Q: The target is a YheU family protein from Catenulispora: MDRVDLEALVVRLVDQVQRDGYAVEYEVEDPASLRELLRHEARHRGIRIQTGTVTADERAVWVYRPAEGESPRTSEEAE

The starting minibinder is: MLSEEEREAERRFYRRLRFQLVIADQFSPRQIRRFARALLRQLRHPEETAFRDYSPEQARVQRRVLRALLRGASPEEVRRRFGIPPQ

Structure prediction before any mutation:
């Protein structure tokens, strides 16, 4: 996936998570880079997100926007 | 008889269901409901989502899985009901 396509994906996923509270993408070529870019975009927009992968394959990336006041529930952000 | 392309699409579809349930295992019941609701909303407008290449039958099965989660079925109960293997 080239840089332009990756940037468009990041925008779409953050739009989805901001709108719906959750987004997921499958068959991601570089999950670590995608997650880093998702965090940067969320920070730029001023929204709090959590991200993760699926342990067995790690090619699926999920993004979650906690409800206001909700504690972090994912592996890296559990209280 | 399924073509090679159809068999690959079916394997991809069920792998995605498996991943969704592994993801849901990490969430509380309330978070699972929000997860299911979000994905159901995306299925209504799939063009620029992960569901963009789903067939009508895949979308139907996907909605059934998500509705079960929304109604309170655990990921383990959904695995049994829909024949989805664990991770």
């Amino acid at each position: 996936m080239d840089r332009v396509d990756l940037e468009a994906l990041v925008v779409r996923l953050v739009d989805q998570v901001q709108r719906d509270g959750y987004a997921v993408e499958y068959e991601v070529e570089d999950p670590a880079s995608l997650r880093e870019l998702l965090r940067h975009e969320a920070r730029h927009r001023g929204i709090r997100i959590q991200t993760g992968t699926v342990t067995a394959d790690e090619r699926a990336v999920w993004v979650y926007r906690p409800a206001e006041g909700e504690s972090p529930r994912t592996s890296e952000e559990a209280e | 008889m399924l073509s090679e392309e159809e068999r690959e699409a079916e394997r991809r579809f069920y792998r995605r269901l498996r991943f969704q349930l592994v993801i849901a295992d990490q969430f509380s019941p309330r978070q699972i409901r929000r997860f299911a609701r979000a994905l159901l909303r995306q299925l209504r407008h799939p063009e620029e989502t992960a569901f963009r290449d789903y067939s009508p039958e895949q979308a139907r099965v996907q909605r059934r899985v998500l509705r079960a989660l929304l109604r309170g079925a655990s990921p383990e109960e959904v695995r049994r009901r829909f024949g989805i293997p664990p991770q």

A: Every structure and outcome here comes from computational prediction, with nothing measured in a lab.

Q: With the starting design as the template, what do the binder swaps R16M and R34F do?

A: R16, in helix 1, rests on target Y26. R34, in helix 2, hydrogen-bonds to target Y64 and the R65 backbone and forms a salt bridge with E70. Predicted binding is sharply reduced, and the mutant cannot be placed reliably. Phenylalanine cannot make those polar bonds, a plausible cause, though neither swap is isolated.

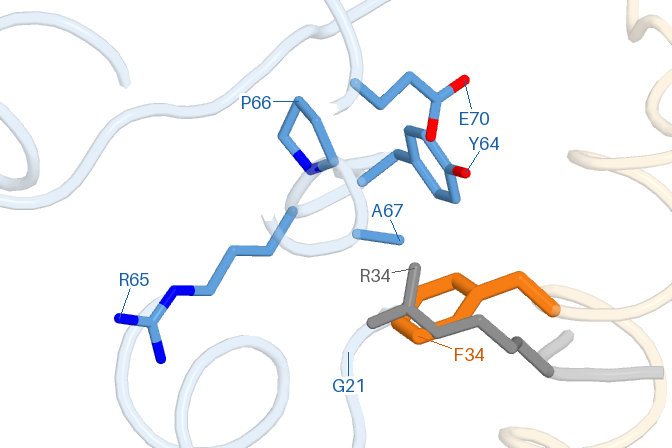
R34F, with the old side chain gray, the new one orange, and target residues including Y64, R65 and E70 blue. In every panel, a dashed line is a polar contact in that particular model; the text follows the consensus of the predictions, so the two can differ.

Q: What about Q42Y with Q87W?

A: Q42, in helix 2, hydrogen-bonds to target D20 and the Y22 backbone, while terminal Q87 touches target A56. The pair reduces predicted binding. Y42 bonds instead to target Q16 and the V24 backbone, and W87 finds no lasting partner. Tyrosine may be too bulky to reproduce glutamine's bonds.

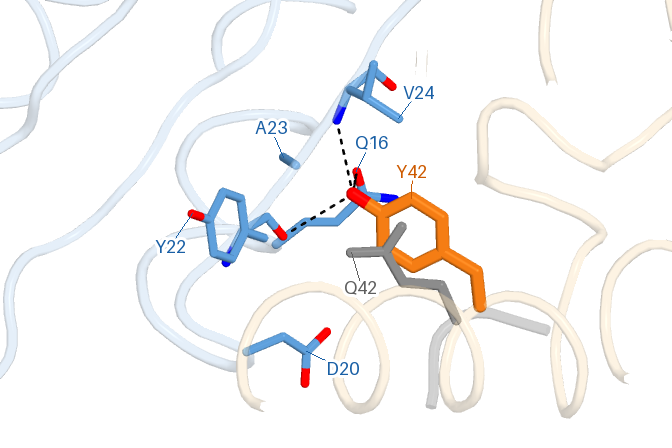
Q42Y beside target Q16, D20, Y22 and V24.

Q: And F19K with Q31Y?

A: F19, in helix 1, lies against target Y26, V54, D57 and A60; Q31, in helix 2, hydrogen-bonds to target E70. Predicted binding is reduced. K19 gains a salt bridge to target D57 and Y31 meets target Y64 and P72, perhaps too little to offset the lost hydrogen bonds of binder Q31 and Q20.

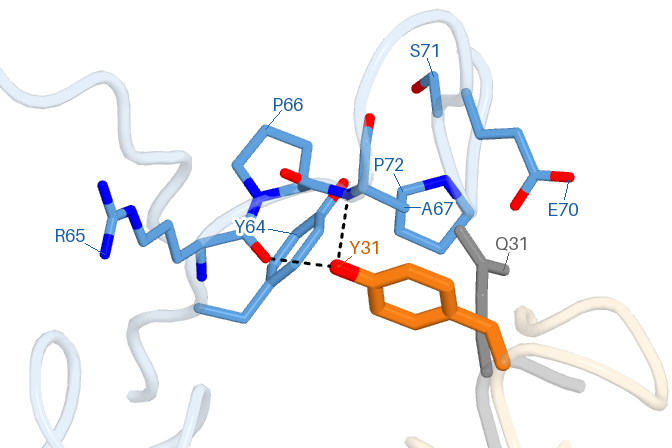
Q31Y near target Y64, E70 and P72.

Q: How does I23V with Q42L fare?

A: I23, in helix 1, sits among target Y22, V24, V54 and W62, and Q42 bonds to target D20 and Y22. There is a large reduction in predicted binding. Valine reaches only Y22 and W62, and leucine's side chain cannot hydrogen-bond, so either loss could contribute.

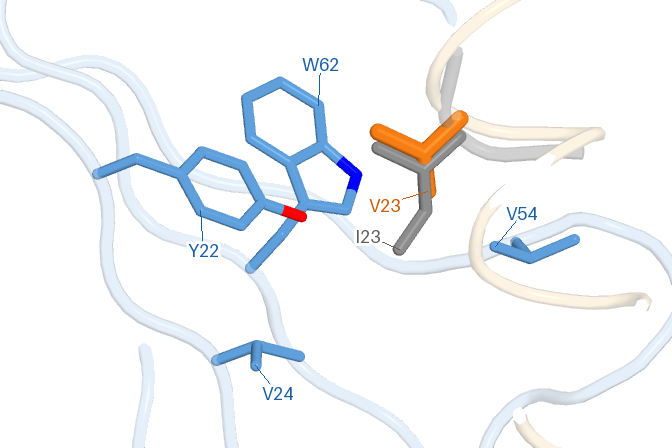
I23V with target Y22, V24, V54 and W62.

Q: What does F27R do alone?

A: F27, in the loop between helices 1 and 2, leans on target Y22 and W62. Predicted binding improves, and this mutant becomes the template. R27 hydrogen-bonds to target Y22, while binder A50 gains contact with target V24 and binder E48 a backbone bond to target R12. The benefit may come from this wider settling as much as from arginine itself.

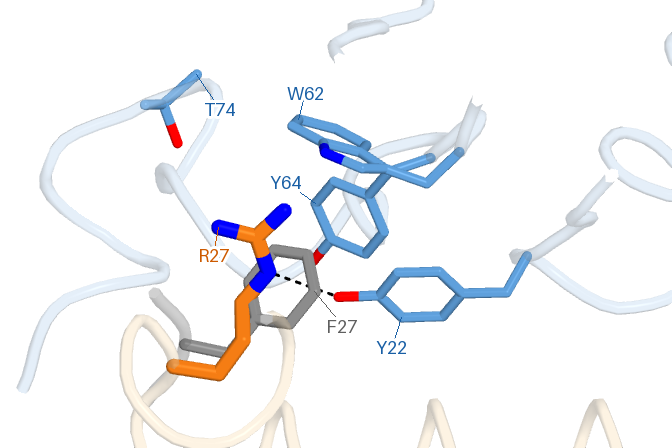
F27R near target Y22, W62 and Y64.

Q: What happens with R16Y and R18H?

A: Both are in helix 1. R16 touches target Y26 and pairs with target E27, while R18 has no regular partner. Predicted binding is greatly reduced. The binder docks differently, with Y16 against target Y22, and the contacts do not explain why it moves.

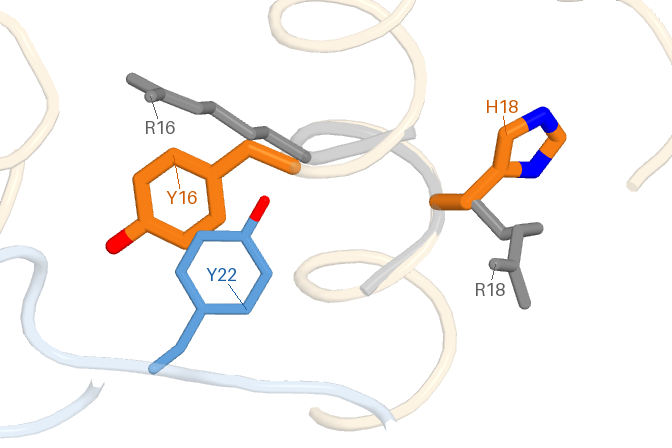
R16Y and R18H near target Y22, with the old binder overlaid on the new pose.

Q: And A38V with R52K?

A: A38, in helix 2, fits against target D20 and Y22. Loop residue R52 forms a salt bridge with target E25, close to the like-charged target R12. This mutant has much reduced predicted binding. V38 keeps the same neighbors, but K52 loses the bridge. Lysine's shorter reach or crowding by the branched valine could be responsible.

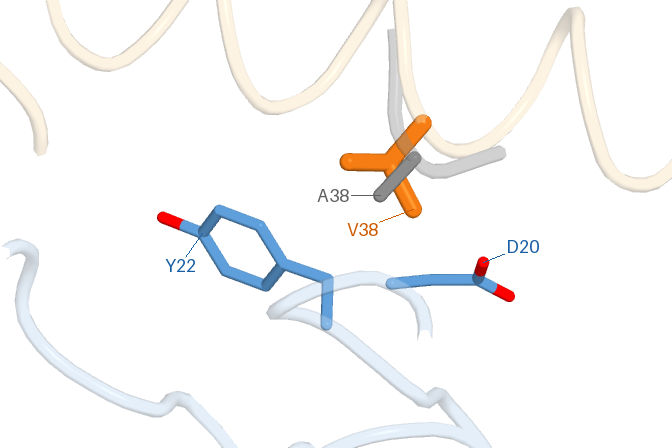
A38V against target D20 and Y22.

Q: What comes of Q42K with A50Y?

A: Q42 bonds to target D20 and Y22, and loop residue A50 nestles against target V24 and Y26. Predicted binding is reduced severely, with no dependable docking arrangement. Lysine cannot accept hydrogen bonds as glutamine does, and tyrosine may not fit alanine's space.

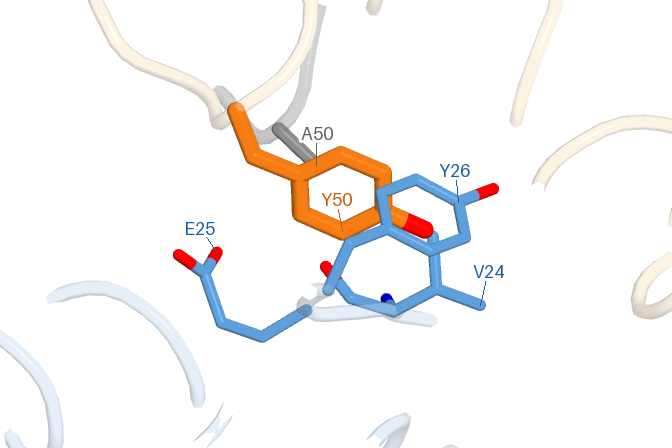
A50Y overlaid on the earlier design's pose, beside target V24, E25 and Y26.

Q: How about R15K with F19S?

A: R15, in helix 1, makes no persistent contact, whereas F19 covers a target patch including V24, Y26, V54 and W62. The result is improved predicted binding, and both swaps enter the template. K15 forms a salt bridge with target D57, S19 only grazes the surface, and binder I23 regains target V54. The new charge pair may help, or the smaller residue may let the helix settle.

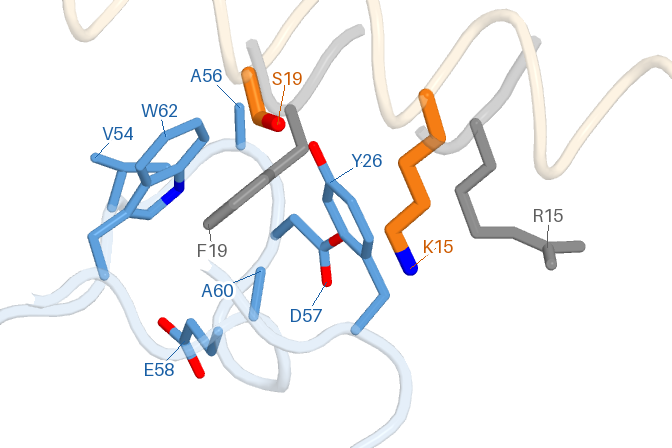
F19S and R15K near target Y26, V54, D57 and W62.

Q: What do Q26G and M35, in place of F35, do?

A: Loop residue Q26 has no stable target partner, and F35, in helix 2, contacts target Y22 and W62. Together Q26G and F35M improve predicted binding and are carried forward. The binder shifts: M35 lies against target Y22 and Y64, G26 brushes target R73, and binder R27 hydrogen-bonds to target Q50. A more flexible loop and side chain may allow a closer fit.

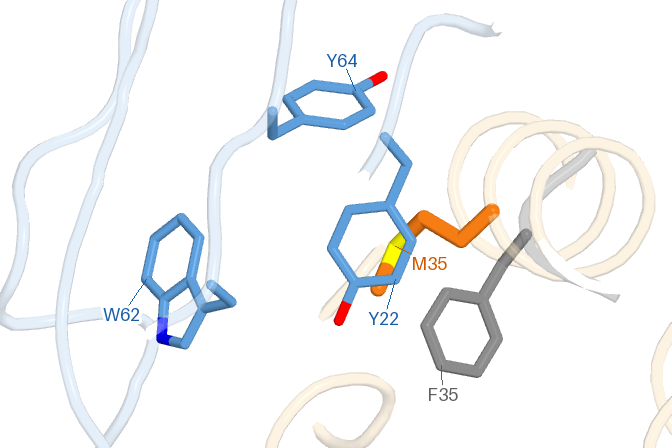
F35M among target Y22, W62 and Y64.

Q: And K15G with L39K?

A: K15 pairs with target D57, and L39, in helix 2, rests against target Y22. Predicted binding is heavily reduced, and the binder's placement becomes uncertain. Glycine cannot form the salt bridge and may loosen the helix, while lysine probably puts a charge into a hydrophobic contact.

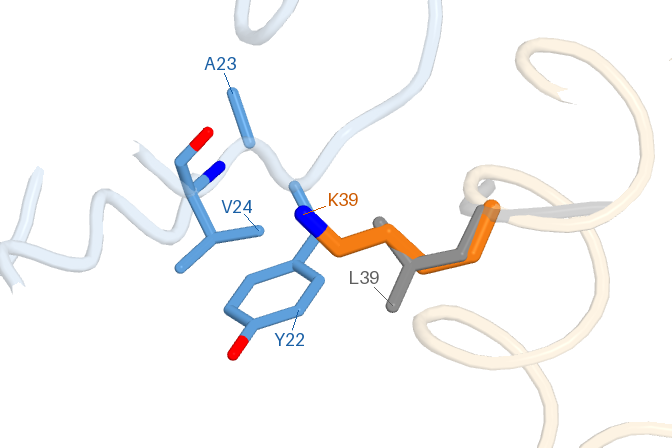
L39K overlaid on the earlier design's pose, near target Y22, A23 and V24.

Q: What about L39F alone?

A: L39 touches just target Y22. The swap reduces predicted binding, even though F39 also reaches target A23, V24 and W62. Binder S19 and R27 lose their hydrogen bonds to target D57 and Q50, respectively, suggesting that the larger ring gains local contact at the expense of fit elsewhere.

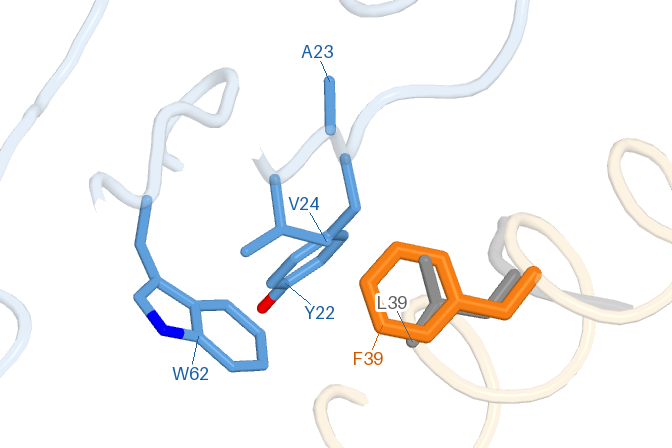
L39F with target Y22, A23, V24 and W62.

Q: How does Q20D with R27L compare?

A: Q20, in helix 1, hydrogen-bonds to target Y26; R27 bonds to target Q50 and lies along Y64. Predicted binding is essentially unchanged, so the template stays. Binder D20 keeps the bond to Y26, while L27 has no lasting contact. Arginine's contacts therefore seem dispensable in this setting.

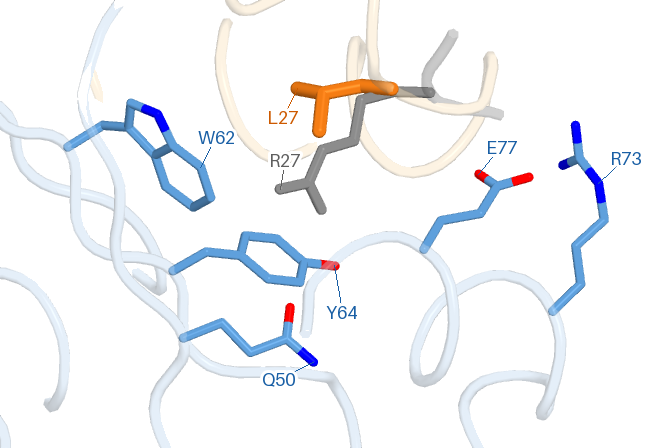
R27L near target Q50, W62 and Y64.

Q: And I23V by itself?

A: I23 now touches target V54 and W62. This leaves predicted binding about the same, and isoleucine stays. V23 retains only W62, apparently at little cost. That points toward Q42L as the trouble in the earlier pair, although the template has changed since.

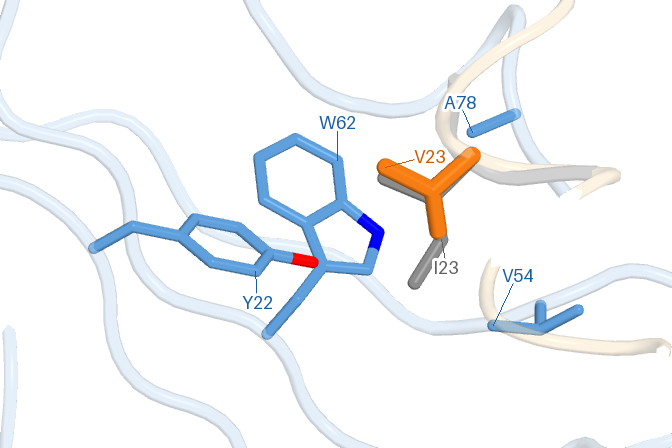
I23V beside target Y22, V54 and W62.

Q: What is the effect of Q31Y with A50K?

A: Q31 contacts target Y64 and bonds to E70, and A50 sits against target V24 and Y26. Predicted binding is strongly reduced. Y31 meets target Y22 and Y64 without the E70 bond, and K50 loses V24. Both positions also figure in earlier unfavorable pairs, so both may resist larger residues, though neither is changed alone.

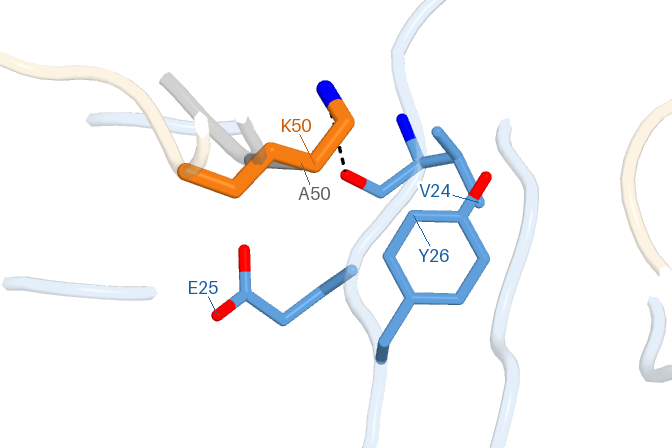
A50K beside target V24, E25 and Y26.

Q: What does E48W do?

A: Loop residue E48 makes backbone hydrogen bonds to target R12 and Q16. Predicted binding holds roughly level, and the swap is not kept. W48 retains the Q16 bond, and a contact made through the backbone probably depends little on the side chain.

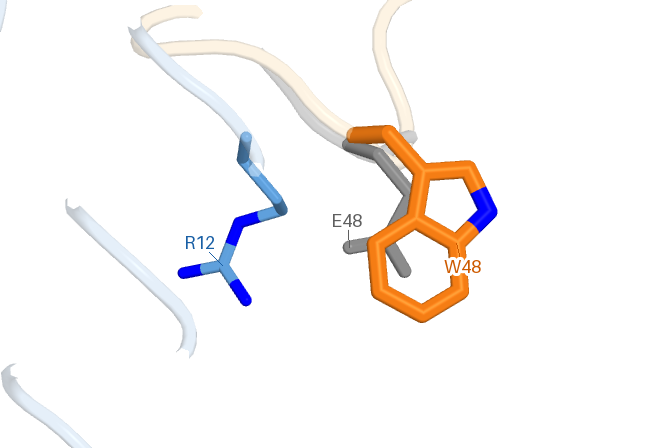
E48W near target R12.

Q: And K15R with S19D?

A: K15 forms a salt bridge with target D57, while S19 hydrogen-bonds to it and touches target V54. There is no appreciable change in predicted binding, and the template stands. R15 only skims D57, and D19 puts a like charge beside it. Both look unfavorable, so the contacts leave this tolerance unexplained.

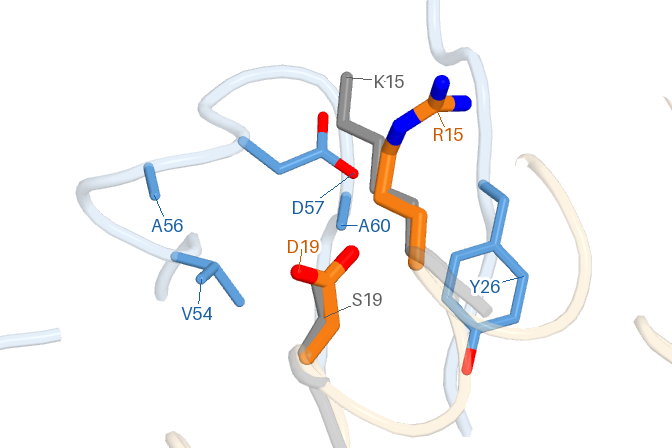
S19D and K15R near target Y26, V54 and D57.

Q: How about R16F with D25A?

A: R16 rests on target Y26, and loop residue D25 has no consistent partner. Predicted binding is about unchanged, and neither swap is adopted. F16 lies against target Y26 and E27, while A25 stays unengaged. The ring can apparently stand in for arginine's packing here.

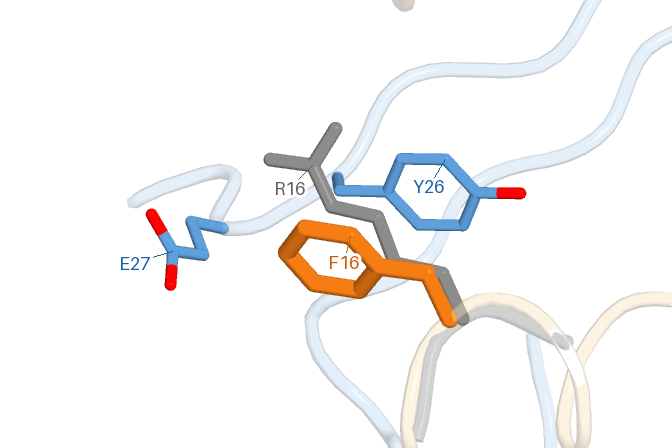
R16F beside target Y26 and E27.

Q: What happens with M35F and L39V?

A: Both old residues touch target Y22, and M35 also reaches target Y64. Predicted binding is reduced. F35 and V39 keep Y22, but position 35 loses Y64. A rigid ring beside a shorter side chain may follow this aromatic surface less closely.

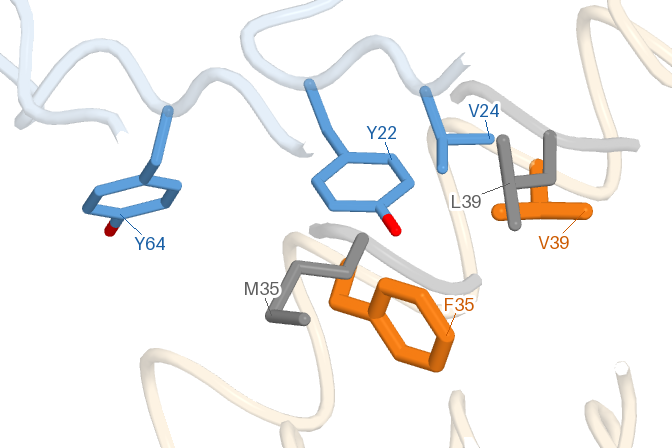
M35F and L39V near target Y22, V24 and Y64.

Q: Which design comes out best overall?

A: The template carrying R15K, F19S, Q26G, F27R and F35M has greatly improved predicted binding over the start, with a confidently modelled interface: MLSEEEREAERRFYKRLRSQLVIADGRSPRQIRRMARALLRQLRHPEETAFRDYSPEQARVQRRVLRALLRGASPEEVRRRFGIPPQ

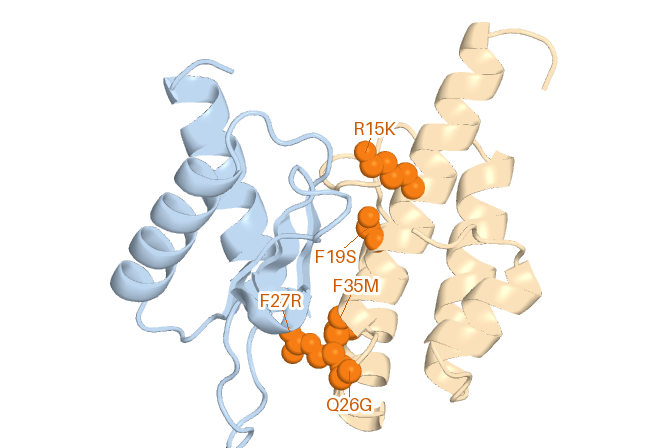
The final complex, with the target pale blue, the binder pale orange, and side chains that differ from the start as orange spheres.

Q: So what does this target want from a binder?

A: The predictions favor a helix 2 that meets target Y22 and Y64 with nonaromatic hydrophobic side chains: methionine at 35, alanine at 38 and leucine at 39. Around these they favor polar partners, with binder Q31 and R34 engaging target E70, and binder R41 and Q42 engaging target D20. In the following loop, they favor a small A50 against target V24 and Y26, and R52 reaching target E25.

Helix 1 and the next loop appear more forgiving. The best design has K15 and a small S19 by target D57, a hydrophobic I23 on target W62, and G26 and R27 in the loop, but several swaps there leave predicted binding unchanged.

The predictions argue against phenylalanine at binder positions 27 and 39, each compared on its own. Less certainly, because the evidence comes from paired swaps, they disfavor replacing Q42 or R34, aromatic rings at 31 or 35, a charge at 39, and added bulk at 38 or 50.